Antibody substitutions against a TetR family transcriptional regulator

The antibody Fv covers a mostly helical surface near the N-terminus of a TetR family transcriptional regulator from Pseudomonadota. The patch includes one side of the first helix and the short helices and loops beyond it.

Target sequence: MQRVALQDKRENLQQALLRVIARDGIEQATVRNIAAEANINPAAISYAFAGKDELMMSLHLALQADVHDVITQAVKACSTIEEAIAKMAKAYFEHTVRDPDRQRAHMELTLSALARVESREIAKMQYEGYIKQLVDAVSQLDDGCISKADITAIARLGLAIMDGVIIQYLSTHNLSACKKTLNLGIALLVNHCKLLKEQ

Starting Fv: VH: QVQLVQSGAEVKKPGASVKVSCKASGYDFGWYLLNWVRQAPGQGLEWMGWIIPGEGETDYAQKVQGRVTMTADTSTSTAYMDLRSLRSDDTAVYYCARPGALSGGVFESVWGQGTTVTVSS VL: DIVMTQTPLSLSVTPGQPASISCKSSQSLSLGKNNIYLYWYLQKPGQPPQLLIYEASNRASGVPDRFSGSGSGTDFTLKISRVEAEDVGIYYCMQDLHFPSTFGQGTKVEIK

HC and LC mark the binder's heavy and light chains, each numbered sequentially. At the start, HC lies mainly over target T30 to R32 and P42 to K52, while LC meets the first helix and target I40, N41, A44 and Y47. All structures here are computer models, and the effects on binding are predicted from them rather than measured. Each candidate is compared with the parent sequence, the best design up to that point.

1. LC Y39L, in CDR-L1, gives a better predicted binder. The tyrosine rests against target Y47, which the leucine hardly reaches. Elsewhere, HC Y32 gains a hydrogen bond to the backbone of target A50, and HC L102 forms a main-chain hydrogen bond with target S46. The substitution may let the heavy chain settle differently on the target. It is carried forward.

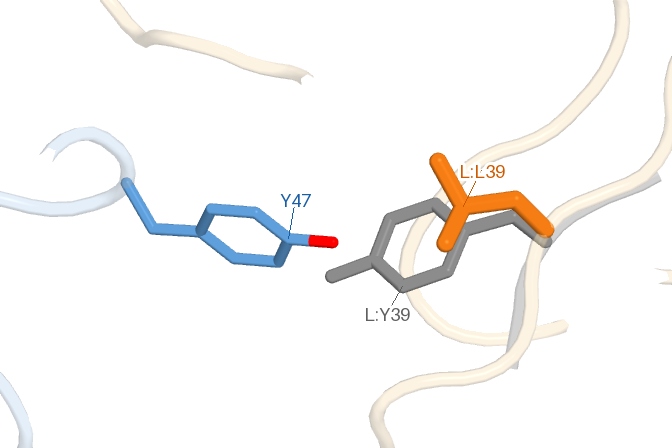
LC Y39L beside target Y47, with the old side chain in gray, the new one in orange and the target in blue. These views use one predicted model apiece and draw its polar contacts as dashes; a bond that most other predictions lack is treated as absent in the text.

2. With HC D28N/F107Y and LC N35F, predicted affinity decreases sharply. In the parent sequence, HC D28 skims target A50 and G51, HC F107 lies against target Y47, and LC N35 hydrogen-bonds to target K9. A phenylalanine side chain cannot make that bond, which is a possible cost. However, the candidate cannot be placed reliably on the target, so its contacts are unknown and no substitution can be singled out.

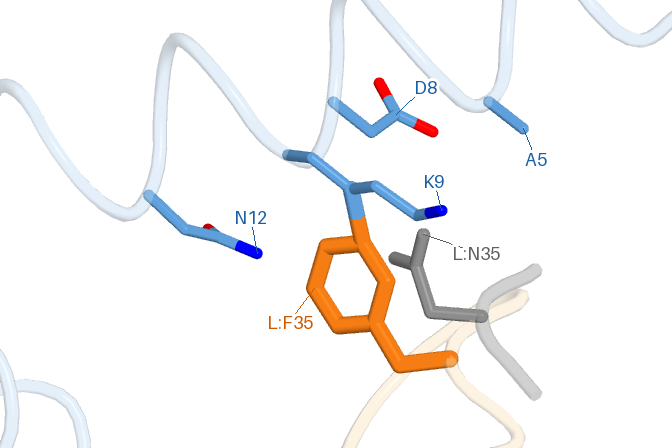
LC N35F with target A5, D8, K9 and N12.

3. HC I52M with LC Y37D/H98Q is predicted to bind far more weakly. Beforehand, HC I52 touches target V31, LC Y37 spans target K9, A44 and Y47, and the LC H98 backbone bonds to target N41. The new complex is too uncertain to interpret. Trading a broad aromatic ring for a short, charged aspartate could remove useful packing, though the other substitutions may contribute.

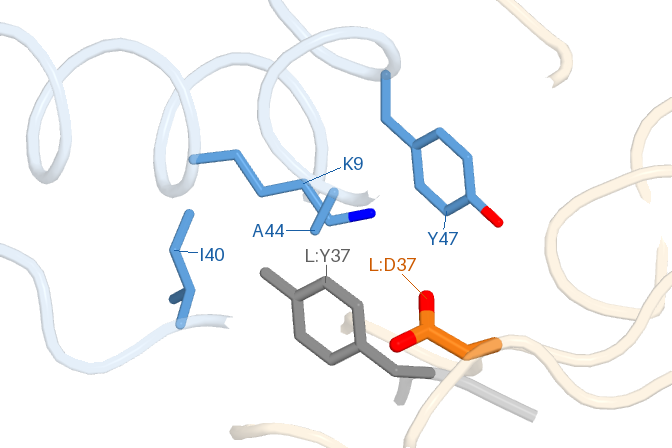
LC Y37D among target K9, I40, A44 and Y47.

4. Predicted affinity increases with HC L33V, in CDR-H1. Valine keeps the leucine's contact with target P42 and A43. Nearby, HC W50 now reaches target P42 and HC I52 reaches target R32, while HC E57 loses its packing against R32 and LC N58 its hydrogen bond to target Q2. The shorter side chain plausibly lets its neighbors approach the target. It joins the parent sequence.

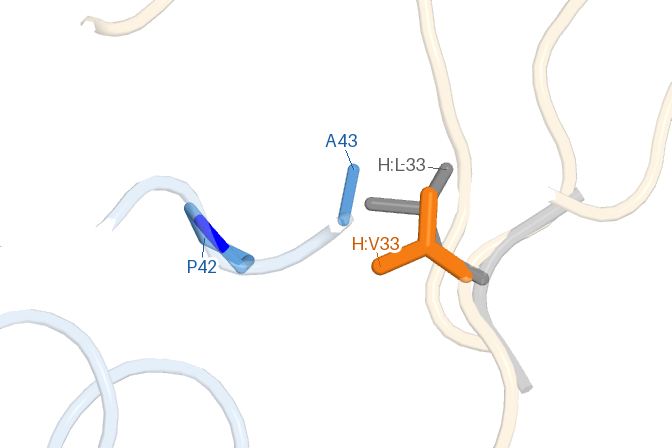
HC L33V next to target P42 and A43.

5. LC N58R, in CDR-L2, leaves predicted affinity about the same. Both side chains lie against target Q2, and arginine finds no new partner for its length or charge. The parent sequence keeps asparagine.

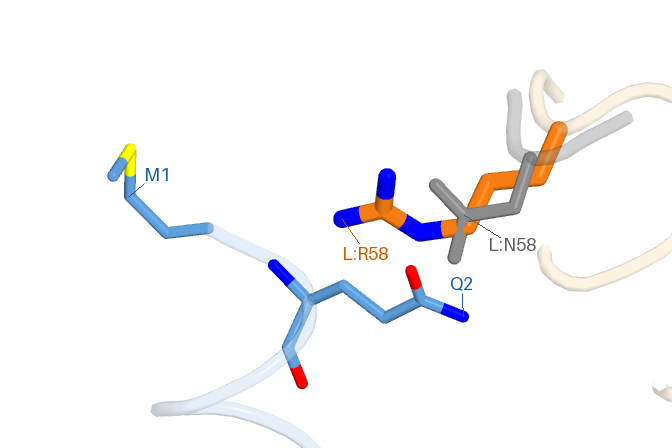
LC N58R with target M1 and Q2.

6. The candidate carrying HC Y32F/E57D and LC N34Y is predicted to bind more tightly. HC F32 covers target S46 and A50 as the tyrosine does. HC D57 retains the salt bridge to target R32 and also packs against it. In CDR-L1, LC Y34 gives up a hydrogen bond to target D8 but lies across V4, A5 and D8, while neighboring LC N35 gains a bond to D8 and contact with A5. Fuller coverage of the first helix and a closer fit at R32 may both help, but their effects are not separated. All three substitutions are kept.

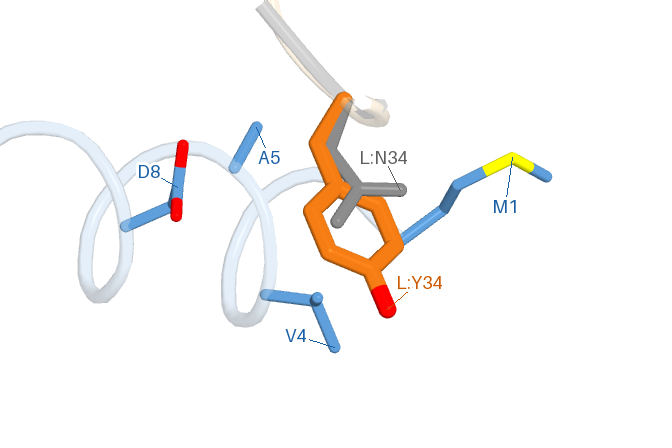
LC N34Y alongside target M1, V4, A5 and D8.

7. HC W50Q with LC N35M/S101D is a poorer predicted binder. Glutamine loses most of the tryptophan's packing against target R32 and P42. Methionine touches target D8, K9 and N12 without the asparagine's hydrogen bonds. LC D101, in CDR-L3, still bonds to target N41 but brings a charge there. HC W31 also loses contacts with target F49 and A50, and HC T58 its backbone bond to target R32. The losses are too scattered to assign to one substitution.

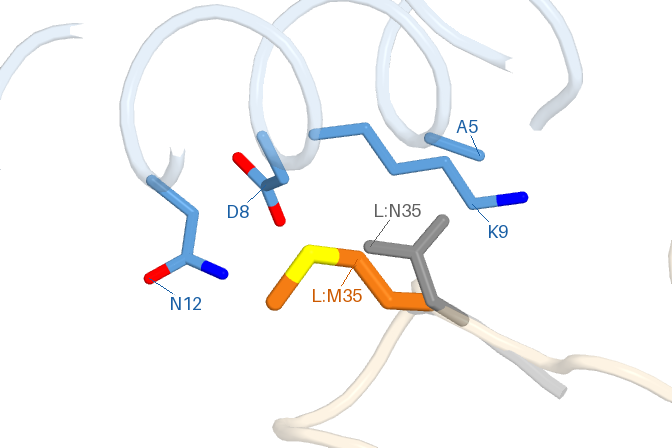
LC N35M with target A5, D8, K9 and N12.

8. HC D28N alone makes little difference to predicted affinity. This CDR-H1 residue only grazes target A50 and G51 in either form, so its charge appears unimportant. It is not retained, and it seems an unlikely cause of the drop in candidate 2.

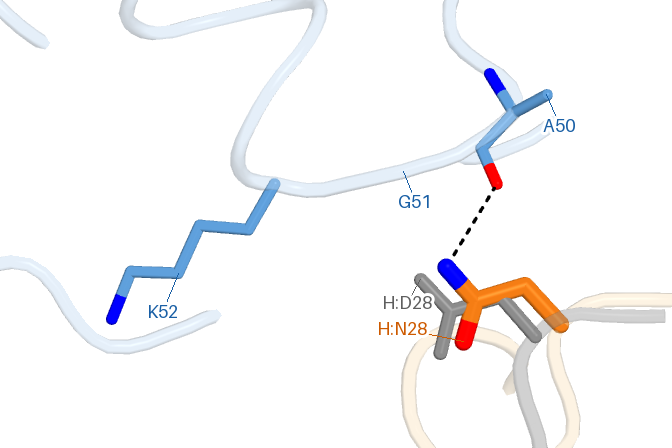
HC D28N near target A50, G51 and K52.

9. HC D59Y, in CDR-H2, is predicted to bind about as tightly as the parent sequence. The salt bridge to target R32 disappears, and tyrosine makes no consistent contact. HC W50 and HC T58 also lose their hold on R32. These losses do not explain the neutral result, although HC D57 may suffice to pair with the arginine. Aspartate stays.

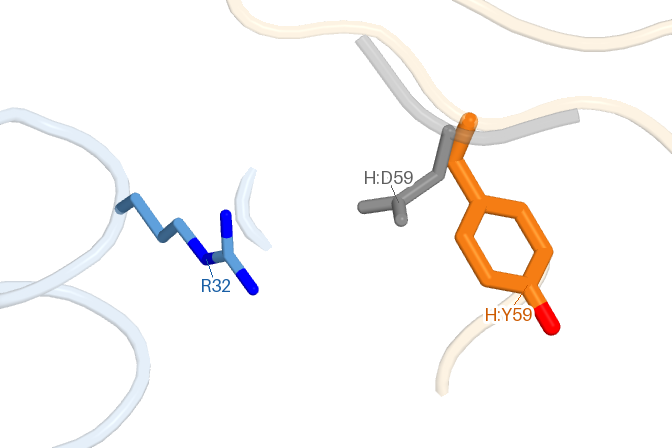
HC D59Y beside target R32.

10. HC F32W with LC Y54N/L97Y gives a much poorer predicted binder. HC W32 still covers target S46 and A50 and adds a hydrogen bond to the A50 backbone. LC Y97 preserves the contacts with target I40 and N41, and framework residue LC N54 loses only a marginal touch on target Q2. HC L102 gains a main-chain bond to target S46, but LC N35 loses target A5, and HC W31 loses both its bond to the target F49 backbone and its packing against A50. The larger ring may disturb HC W31, though the contacts do not clearly account for so large a drop.

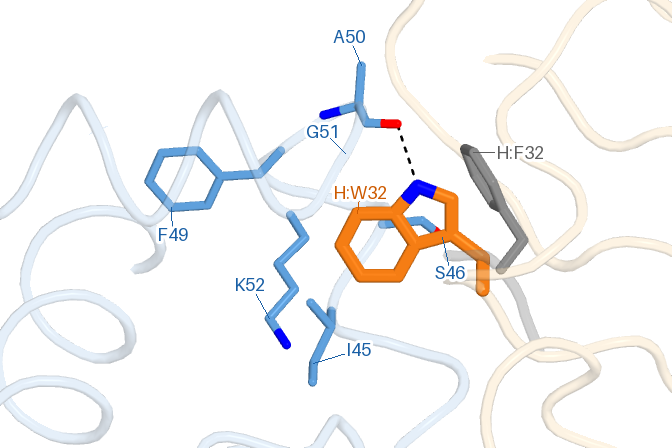
HC F32W with target I45, S46 and F49 to K52.

11. For HC D28N/W50Q with LC N35M, predicted affinity is essentially unchanged. As in candidate 7, glutamine only brushes target N41 and P42, and methionine trades hydrogen bonds for packing along the first helix. HC T58 loses its bond to target R32 and LC Y34 its contact with target D8, while LC Y54 gains a bond to target Q2. Here HC W31 keeps its contacts. Since HC D28N is neutral alone, the comparison points to LC S101D as a liability in candidate 7, at least in that combination. The parent sequence stands.

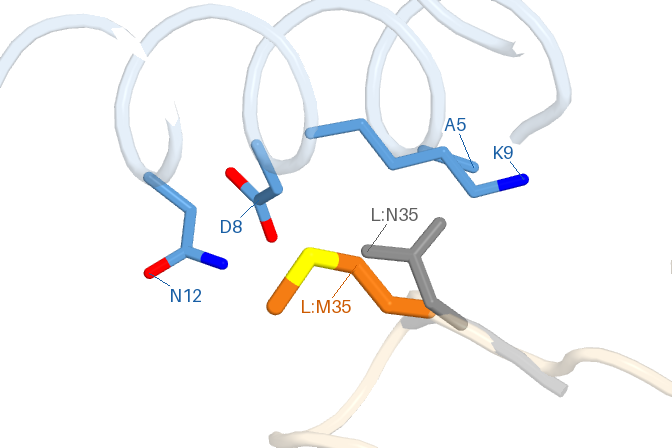
LC N35M beside target A5, D8, K9 and N12.

12. HC A101S, in CDR-H3, increases predicted affinity. Alanine simply rests on target S46, whereas serine hydrogen-bonds to its backbone. Further along the loop, HC L102 gains a main-chain bond to target Y47, and HC S103 meets target F49 and bonds to target E54. The added hydroxyl seems to hold the loop where its neighbors can also engage. The substitution is carried forward.

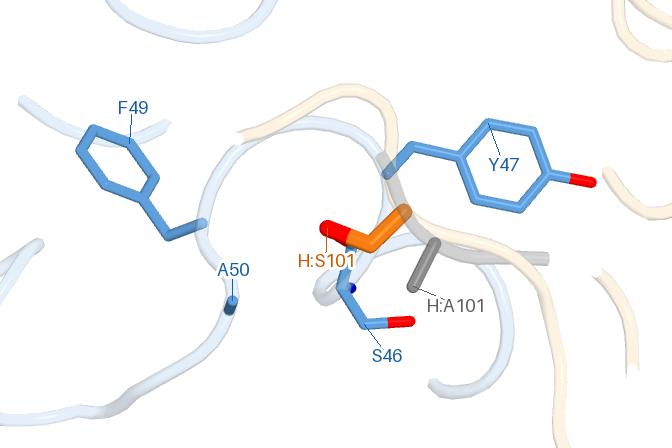
HC A101S with target S46, Y47, F49 and A50.

13. HC L102Y, in the same loop, is a comparable predicted binder. Tyrosine touches target L6 as leucine does, but the main-chain bond to target Y47 is lost, along with the HC S103 contacts to target F49 and E54. New packing of HC S101 against target S46 and LC N58 against target Q2 may compensate. Leucine is kept.

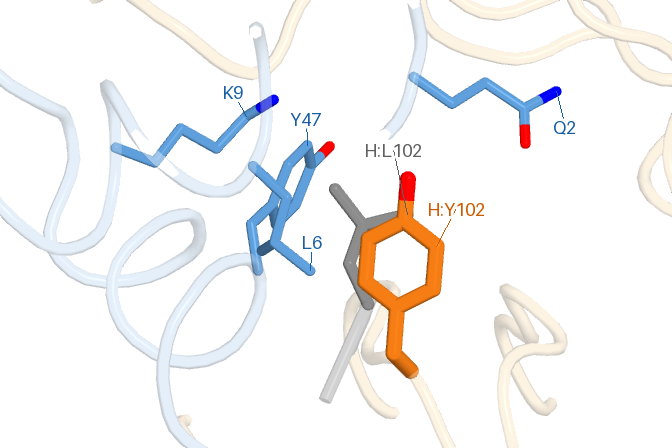
HC L102Y among target Q2, L6, K9 and Y47.

14. Predicted affinity holds about level with LC L39F. The ring restores packing against target Y47, while HC S103 loses target F49 and E54, possibly an even trade. Because phenylalanine is tolerated, the original tyrosine's disadvantage may lie in its hydroxyl more than its ring, though the two are tested in different backgrounds. The substitution is not adopted.

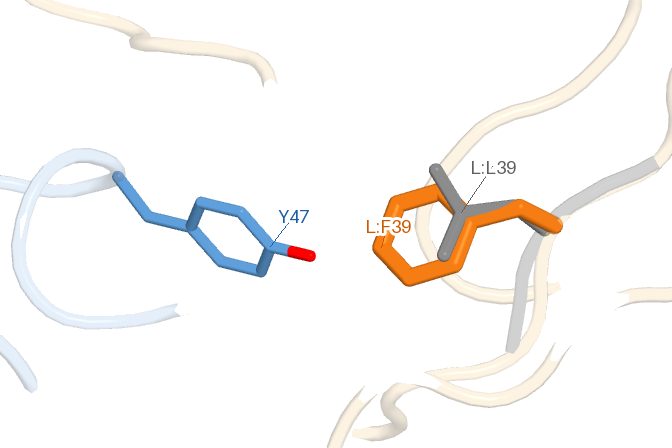
LC L39F next to target Y47.

Candidate 12 is the best design overall and a far better predicted binder than the starting Fv, with a confidently modelled interface. It carries HC Y32F/L33V/E57D/A101S and LC N34Y/Y39L.

Final Fv: VH: QVQLVQSGAEVKKPGASVKVSCKASGYDFGWFVLNWVRQAPGQGLEWMGWIIPGEGDTDYAQKVQGRVTMTADTSTSTAYMDLRSLRSDDTAVYYCARPGSLSGGVFESVWGQGTTVTVSS VL: DIVMTQTPLSLSVTPGQPASISCKSSQSLSLGKYNIYLLWYLQKPGQPPQLLIYEASNRASGVPDRFSGSGSGTDFTLKISRVEAEDVGIYYCMQDLHFPSTFGQGTKVEIK

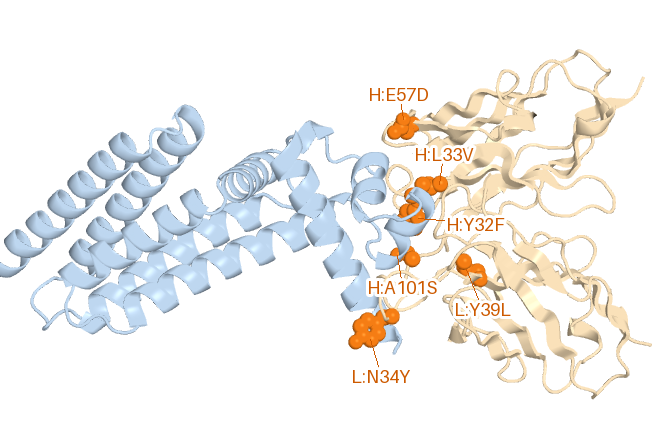
The final complex, with the target in pale blue, the binder in pale orange and side chains that differ from the start as orange spheres.

The predictions favor a binder that lays aromatic rings over this surface and places polar partners around them. HC W31 covers target V31, I45 and F49 to K52, HC F32 covers target S46 and A50, and HC F107 and LC Y37 meet target Y47, which also hydrogen-bonds to LC D96. Acidic side chains face the target's basic ones, with HC D57 and the replaceable HC D59 at R32, and LC E55 at K9. CDR-L3 holds target N41 through hydrogen bonds.

Single substitutions support a compact hydrophobic residue at HC 33, a small hydroxyl-bearing one at HC 101, and leucine or phenylalanine at LC 39. Tyrosine at LC 34 is favored as part of a set with HC F32 and HC D57. Extra bulk at HC 102 or LC 58 brings no predicted gain. On less direct evidence, drawn from combined substitutions, the predictions argue against aspartate at LC 37 or LC 101, tryptophan at HC 32, and LC F35 together with HC Y107.